The starting design was a nanobody modelled against a DUF6741 domain-containing protein from Agaricales.

Target sequence: MPHLTGLNQHPFSTFRQIRFKRKGAFSAGVTLAEAQAHIRLSHNDHYTIYDLNADGRGTIHLSVTWNGYPQMAYQIPLDSRTGRFSLETLARRISRACVHYLQSNGIPVARDRIELHHIEEVTHGVWQPMLRAI

Starting nanobody, numbered sequentially along the chain: QVQLQESGGGLVQPGGSLRLSCAASGSTDRIIFVGWYRQAPGKQREQVATIWSSGPPYYADSVKGRFTISRDNAKNTVYLQMNSLKPEDTAVYYCNALTRIAPGIGLYSWGQGTQVTVSS

In silico complex, binder last:
């Protein structure tokens, strides 16, 4: 049975997180389907490539883990023009990577039944999506 | 793809030093980075240090100034030099590697882990 990455809380750490909250919503969380449909997000233009420790090409790595399946990473370009990037575009690309991971491993979970809550940096420039089955 | 073998763990007194080794074999020319992680009993696994195929290494705040990650490309081995060890450094230490398998897509490999115990 696949094990989804849930919300992780470390009592001794201040990990950087980027939350995905629909514009006008009370709480964070968008489904992978919503993210691919380019849903509007709060704070869409508030982040820079430096906030995500992007490399010199404006790219980060997304590390995807599901229990019982290989841990993989996806190179995600941020496509910044002035050092800022669209959080909506990032969410869409994260969703595409997560869907690719699920499909490549034969995991039969629908895009509208997986919620992306946030990404958390696990090492410099490498981020992990916090996903929940709903 | 890539197989990883850790060594160099053991029992050491506080203030002492150890050097961990992560020997890589297989498709080592495609390694994007090698990282060291640790897991104490009852705690989640945490990042210690990462060395990329290019660019500077990165360290967790808790080990900066005490630990040094380095690479010997001739031996396909990554080292973690651990100095000024403290009881809170006690953990199983794992290495991993991210290896390119397709454009923009990588695969992680994990070692089996090596125990480090810091105690009087």
């Amino acid at each position: 049975m696949p094990h989804l990455t849930g919300l992780n809380q470390h009592p001794f750490s201040t990990f950087r997180q980027i939350r995905f909250k629909r514009k006008g919503a009370f709480s964070a969380g968008v489904t992978l389907a919503e993210a691919q449909a380019h849903i509007r997000l709060s704070h869409n233009d508030h982040y820079t490539i430096y906030d995500l420790n992007a490399d010199g090409r404006g790219t980060i790595h997304l590390s995807v883990t599901w229990n019982g399946y290989p841990q993989m990473a996806y190179q995600i370009p941020l496509d910044s023009r002035t050092g800022r990037f669209s959080l909506e575009t990032l969410a869409r690309r994260i969703s595409r990577a997560c869907v690719h991971y699920l499909q490549s491993n034969g995991i039969p979970v629908a895009r509208d039944r997986i919620e992306l809550h946030h990404i958390e940096e696990v090492t410099h420039g490498v981020w992990q999506p916090m996903l929940r089955a709903i | 793809q890539v197989q990883l073998q850790e060594s160099g763990g053991g029992l050491v007194q506080p203030g002492g030093s150890l050097r961990l080794s992560c020997a890589a074999s297989g498709s080592t020319d495609r390694i994007i980075f090698v990282g060291w992680y640790r897991q104490a009993p009852g705690k989640q696994r945490e990042q210690v240090a990462t060395i990329w195929s290019s660019g500077p290494p990165y360290y967790a705040d808790s080990v900066k100034g005490r630990f040094t990650i380095s690479r010997d490309n001739a031996k396909n081995t990554v080292y973690l030099q651990m100095n000024s060890l403290k009881p809170e450094d006690t953990a199983v230490y794992y290495c991993n590697a991210l290896t390119r398998i397709a454009p923009g897509i990588g695969l992680y490999s994990w070692g089996q882990g090596t125990q480090v115990t810091v105690s009087s």

The binder's CDR3 lay along the target like an added strand, with G104, G106 and Y108 forming backbone hydrogen bonds to target Q75, A73 and Q71, respectively. On a second patch, binder F33, Q47, T50, W52 and Y58 gathered around target H61, T123, H124 and V126. All structures and outcomes here were computed, and none was confirmed by experiment.

## Design 1: Y108F

Y108F removed the hydroxyl from a CDR3 tyrosine that packed against target S63, Q71, M72 and A73. Through this change, predicted affinity rose sharply, and the design became the current lead.

F108 kept all those contacts and the backbone hydrogen bond to Q71. The contacts therefore did not explain the gain, but the hydroxyl may have been costly to bury without a good partner.

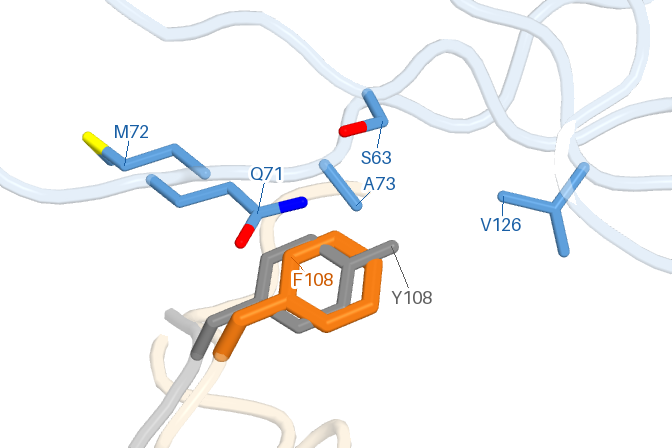
Y108F beside target S63, Q71, M72, A73 and V126, with the old side chain gray, the new one orange and target residues blue. These views use one predicted model apiece and draw its polar contacts as dashes; a bond that most other predictions lack is treated as absent in the text.

## Design 2: L107W

L107W put a large indole in place of a CDR3 leucine that grazed target P70, Q71 and M72. Owing to this change, the modelled complex weakened greatly, and leucine stayed.

W107 packed against P70 but no longer reached the other two. Its bulk may have disturbed the neighboring backbone pairing.

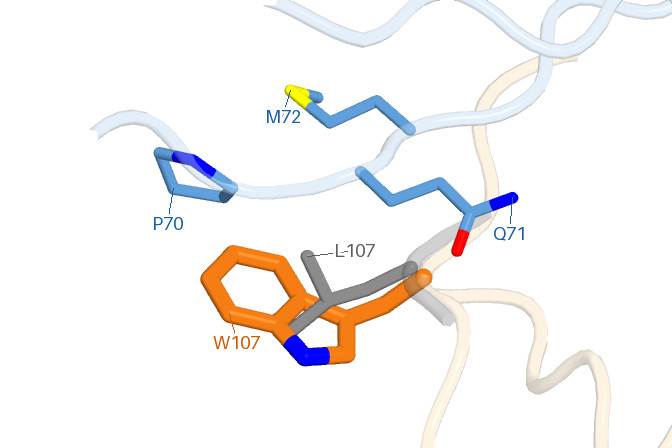
L107W with target P70, Q71 and M72.

## Design 3: W52R

In CDR2, W52 rested against target H61 and V126, and W52R replaced it with a flexible, charged side chain. This variant was predicted to bind far less tightly than the current lead and was dropped.

R52 formed a hydrogen bond to the backbone of target H124, but the packing vanished, as did the hydrogen bond from binder T50 to target T123. One new polar contact was apparently a poor exchange for a broad aromatic face.

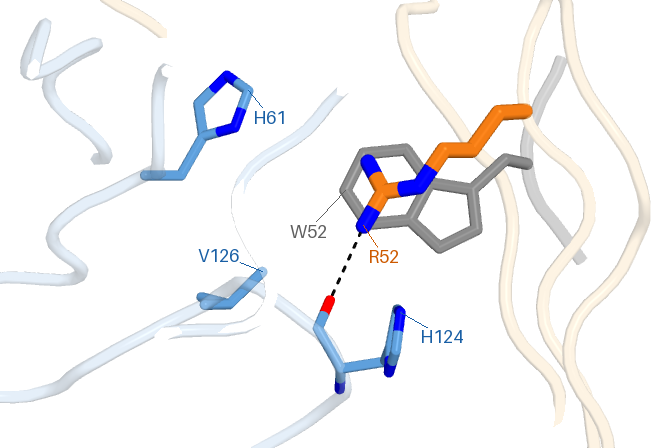
W52R with target H61, H124 and V126.

## Design 4: P56A

P56A changed a CDR2 proline that had no steady contact with the target. When alanine went in, predicted affinity rose, and the current lead now carried Y108F and P56A.

A56 made no steady contact either, and binder L98 lost a contact with target H61 that it had in the previous lead. Neither observation explained the gain. Releasing proline's backbone constraint may have let CDR2 settle more comfortably.

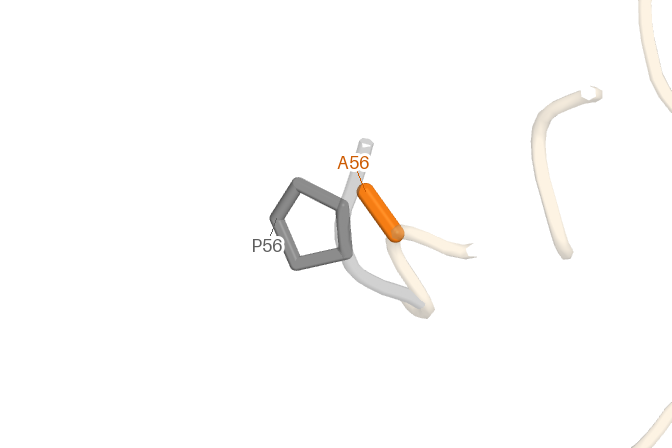
P56A, with no target residue close enough to be drawn.

## Design 5: R100P

R100P introduced proline into CDR3, replacing an arginine with no lasting target contact. The calculations indicated that this disfavored complex formation, so arginine was retained.

P100 also stayed clear of the target, leaving no direct explanation. Proline could have restricted the loop's shape, or the lost charge could have mattered at a distance.

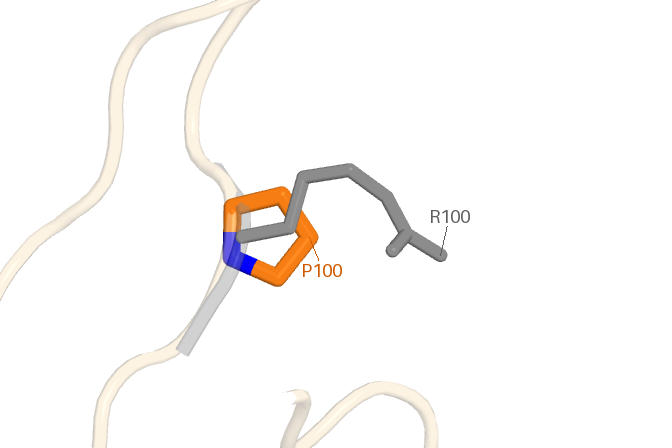
R100P, with no target residue near enough to show.

## Design 6: L107V

L107V shortened the CDR3 leucine that lightly touched target P70, Q71 and M72. The predicted outcome was a loss of binding, and the current lead stood.

V107 still brushed Q71 and M72 but fell short of P70. Since tryptophan had reached P70 and also fared poorly, leucine's overall fit probably mattered more than that one contact.

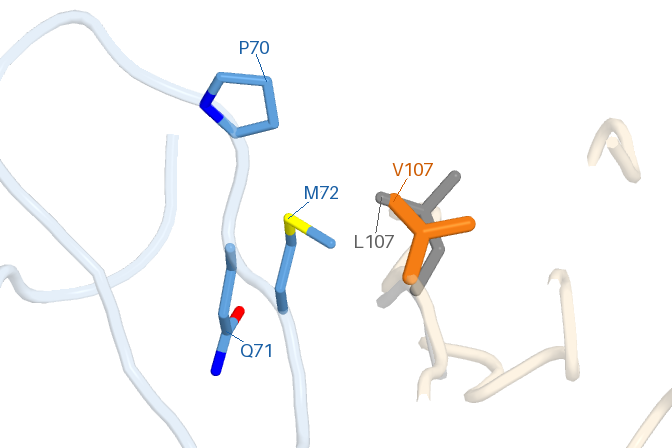
L107V with target P70, Q71 and M72.

## Design 7: I32H

Binder I32, in CDR1, made slight contact with target H61, and I32H swapped it for a polar ring. With this change, computed affinity fell, and isoleucine was kept.

H32 had no steady target contact. A nonpolar side chain seemed better suited to lying against the target's histidine ring.

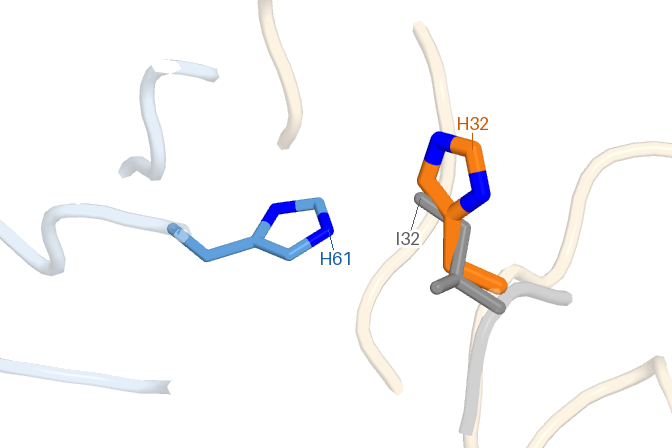
I32H with target H61.

## Design 8: I105L

I105L moved the branch point of a CDR3 side chain that packed against target Y74. The modelled complex remained about as stable as before, and the change was not adopted.

L105 kept Y74 and added target M72. These similarly sized hydrophobic residues apparently served equally well, despite the extra contact.

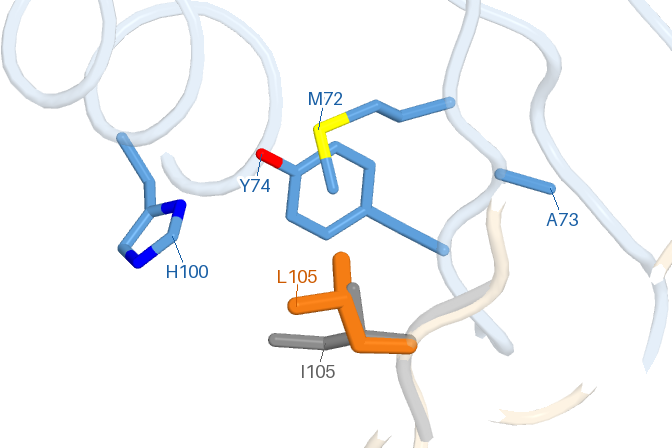
I105L with target M72, A73, Y74 and H100.

## Design 9: Y58V

Y58V replaced a CDR2 tyrosine lying against target H124 with a small aliphatic residue. The variant was predicted to bind less tightly than the current lead and was set aside.

V58 still packed against H124. The partner was unchanged, but valine probably covered the histidine less well than a flat ring did.

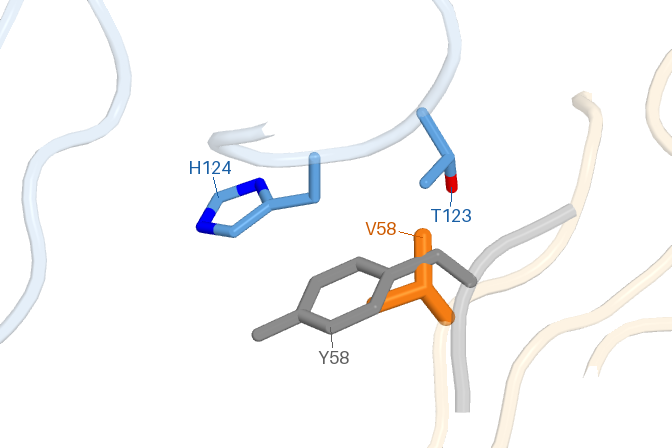
Y58V with target T123 and H124.

## Design 10: L98F

Binder L98, near the start of CDR3, packed against target A73, and L98F enlarged it. When phenylalanine was introduced, predicted affinity dropped steeply, so leucine remained.

The variant had no reliable modelled pose, and its contacts could not be read. A rigid ring may have been too large for the space beside the target strand.

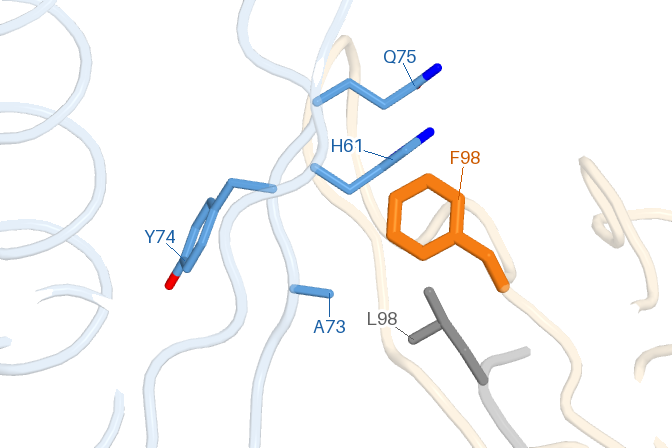
L98F with target H61, A73, Y74 and Q75.

## Design 11: F33L

F33L exchanged a CDR1 ring that packed against target V126 for a smaller hydrophobic side chain. The calculations indicated that this favored complex formation, and F33L joined Y108F and P56A in the current lead.

L33 only skimmed target T123 and V126, while binder F108 lost its packing against target A73. Lighter contact did not itself explain the gain, though less bulk may have let neighboring residues seat better.

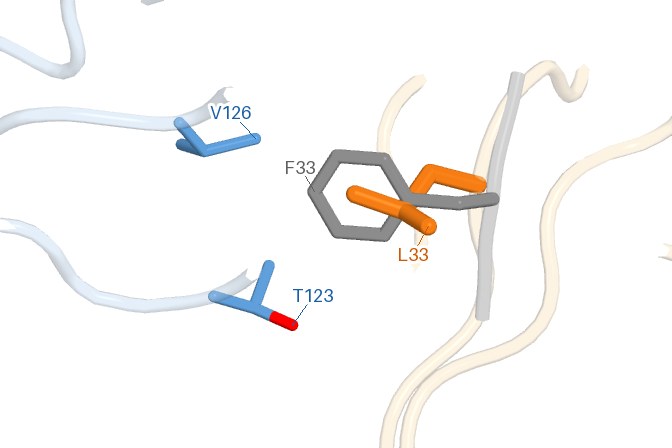
F33L with target T123 and V126.

## Design 12: I105L

I105L was now made in the lead carrying F33L, where I105 still rested on target Y74. The predicted outcome was no real change in binding, and isoleucine stayed.

L105 again contacted both M72 and Y74 of the target. The agreement across two backgrounds suggested that either isomer fitted here.

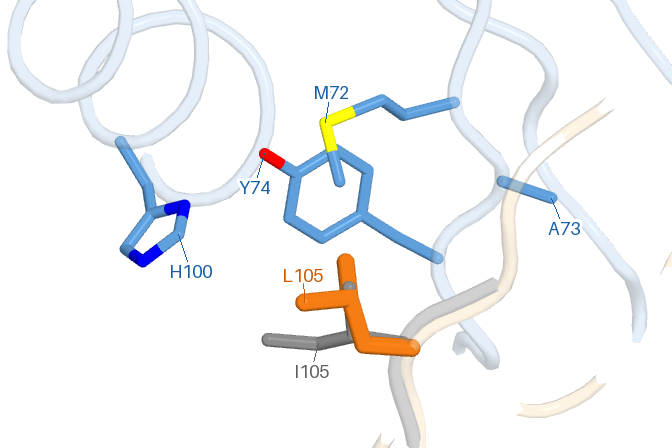
I105L in the F33L background, with target M72, A73, Y74 and H100.

## Design 13: G104P

G104P placed proline at a CDR3 glycine whose backbone was hydrogen bonded to target Q75. Through this change, predicted affinity declined, and glycine was retained.

P104 preserved the hydrogen bond and added packing against Q75, so lost contacts were not the explanation. Glycine allows backbone angles that proline forbids, and the loop may have needed that freedom.

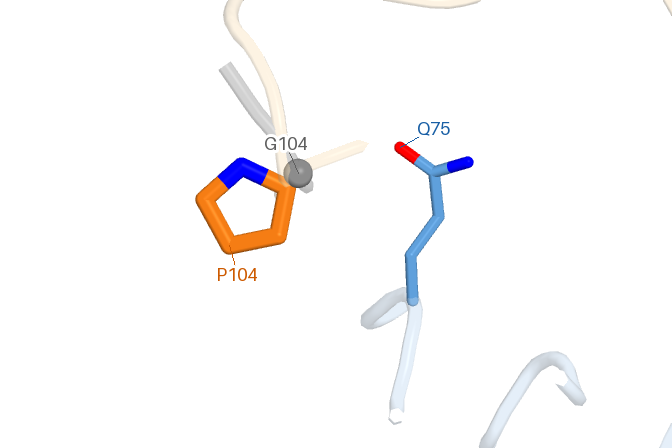
G104P with target Q75.

## Design 14: L107A

L107A trimmed the CDR3 leucine that brushed target P70, Q71 and M72 to a methyl group. Owing to this change, the modelled complex weakened, and the current lead was kept.

A107 touched only Q71 and M72, and only lightly, although binder F108 regained target A73. With one larger and two smaller replacements all faring worse, leucine appeared to offer a suitable reach without excess bulk.

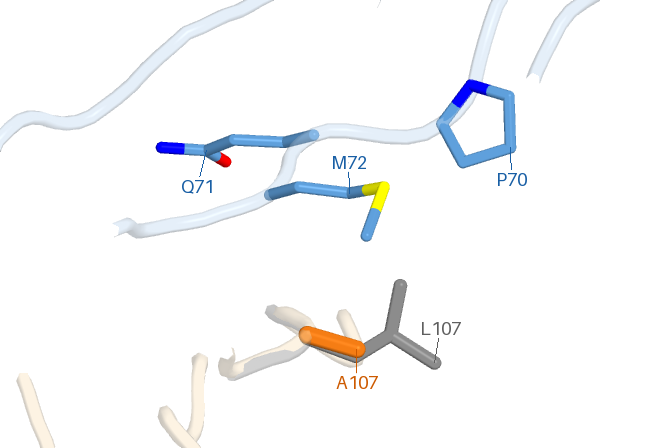
L107A with target P70, Q71 and M72.

## Design 15: W52N

W52N put a short amide in place of the CDR2 tryptophan covering target H61 and V126. This variant was predicted to bind much less tightly than the current lead and was not carried forward.

No dependable pose emerged. Together with W52R, the result suggested that this patch favored a large, mostly nonpolar surface that neither polar residue supplied.

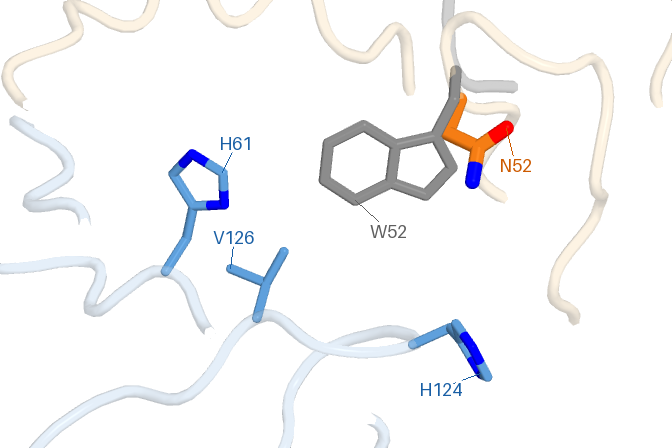
W52N with target H61, H124 and V126.

## Design 16: F108S

Binder F108 packed against target S63, Q71 and M72 and made a backbone hydrogen bond to Q71, and F108S removed its ring. When serine went in, computed affinity fell sharply, so phenylalanine stayed.

The complex could not be modelled with confidence. Given the earlier gain from Y108F, the ring probably anchored CDR3, and did so better without a hydroxyl.

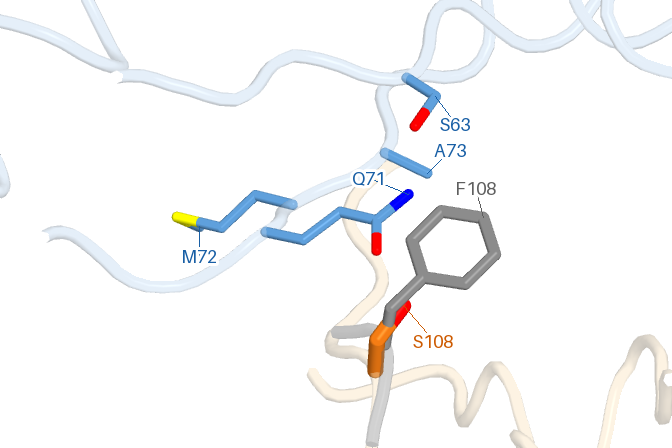
F108S with target S63, Q71, M72 and A73.

## The final design

The best design combined Y108F, P56A and F33L. It had a confidently modelled interface and was predicted to bind far better than the start.

Final sequence: QVQLQESGGGLVQPGGSLRLSCAASGSTDRIILVGWYRQAPGKQREQVATIWSSGAPYYADSVKGRFTISRDNAKNTVYLQMNSLKPEDTAVYYCNALTRIAPGIGLFSWGQGTQVTVSS

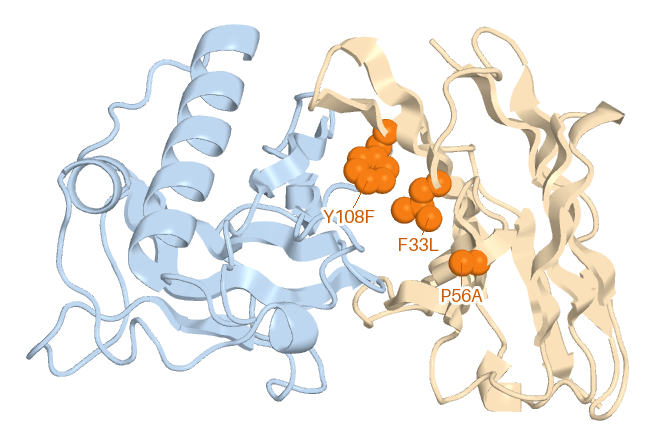
The whole final complex, with the target pale blue, the binder pale orange and the side chains that differ from the start as orange spheres.

## What the target wanted

The predictions favored a CDR3 that paired its backbone with target Q71, A73 and Q75 through binder positions 108, 106 and 104. Along it, they preferred phenylalanine at 108, leucine at 98 and 107, glycine at 104, and either isoleucine or leucine at 105 against target Y74.

On the second patch, they favored binder W52 over target H61 and V126, binder Y58 against target H124, and binder I32 beside target H61. Leucine did better than phenylalanine at binder position 33, and alanine better than proline at 56. Hydrogen bonds from binder T50 to target T123 and binder W110 to target Q71 were present in both the starting and final designs, though neither binder residue was varied.

The predictions argued most strongly against polar replacements for the binder's rings at 52 and 108, and against bulky aromatics at 98 and 107. They also disfavored proline at 100 or 104, smaller side chains at 58 or 107, and histidine at 32.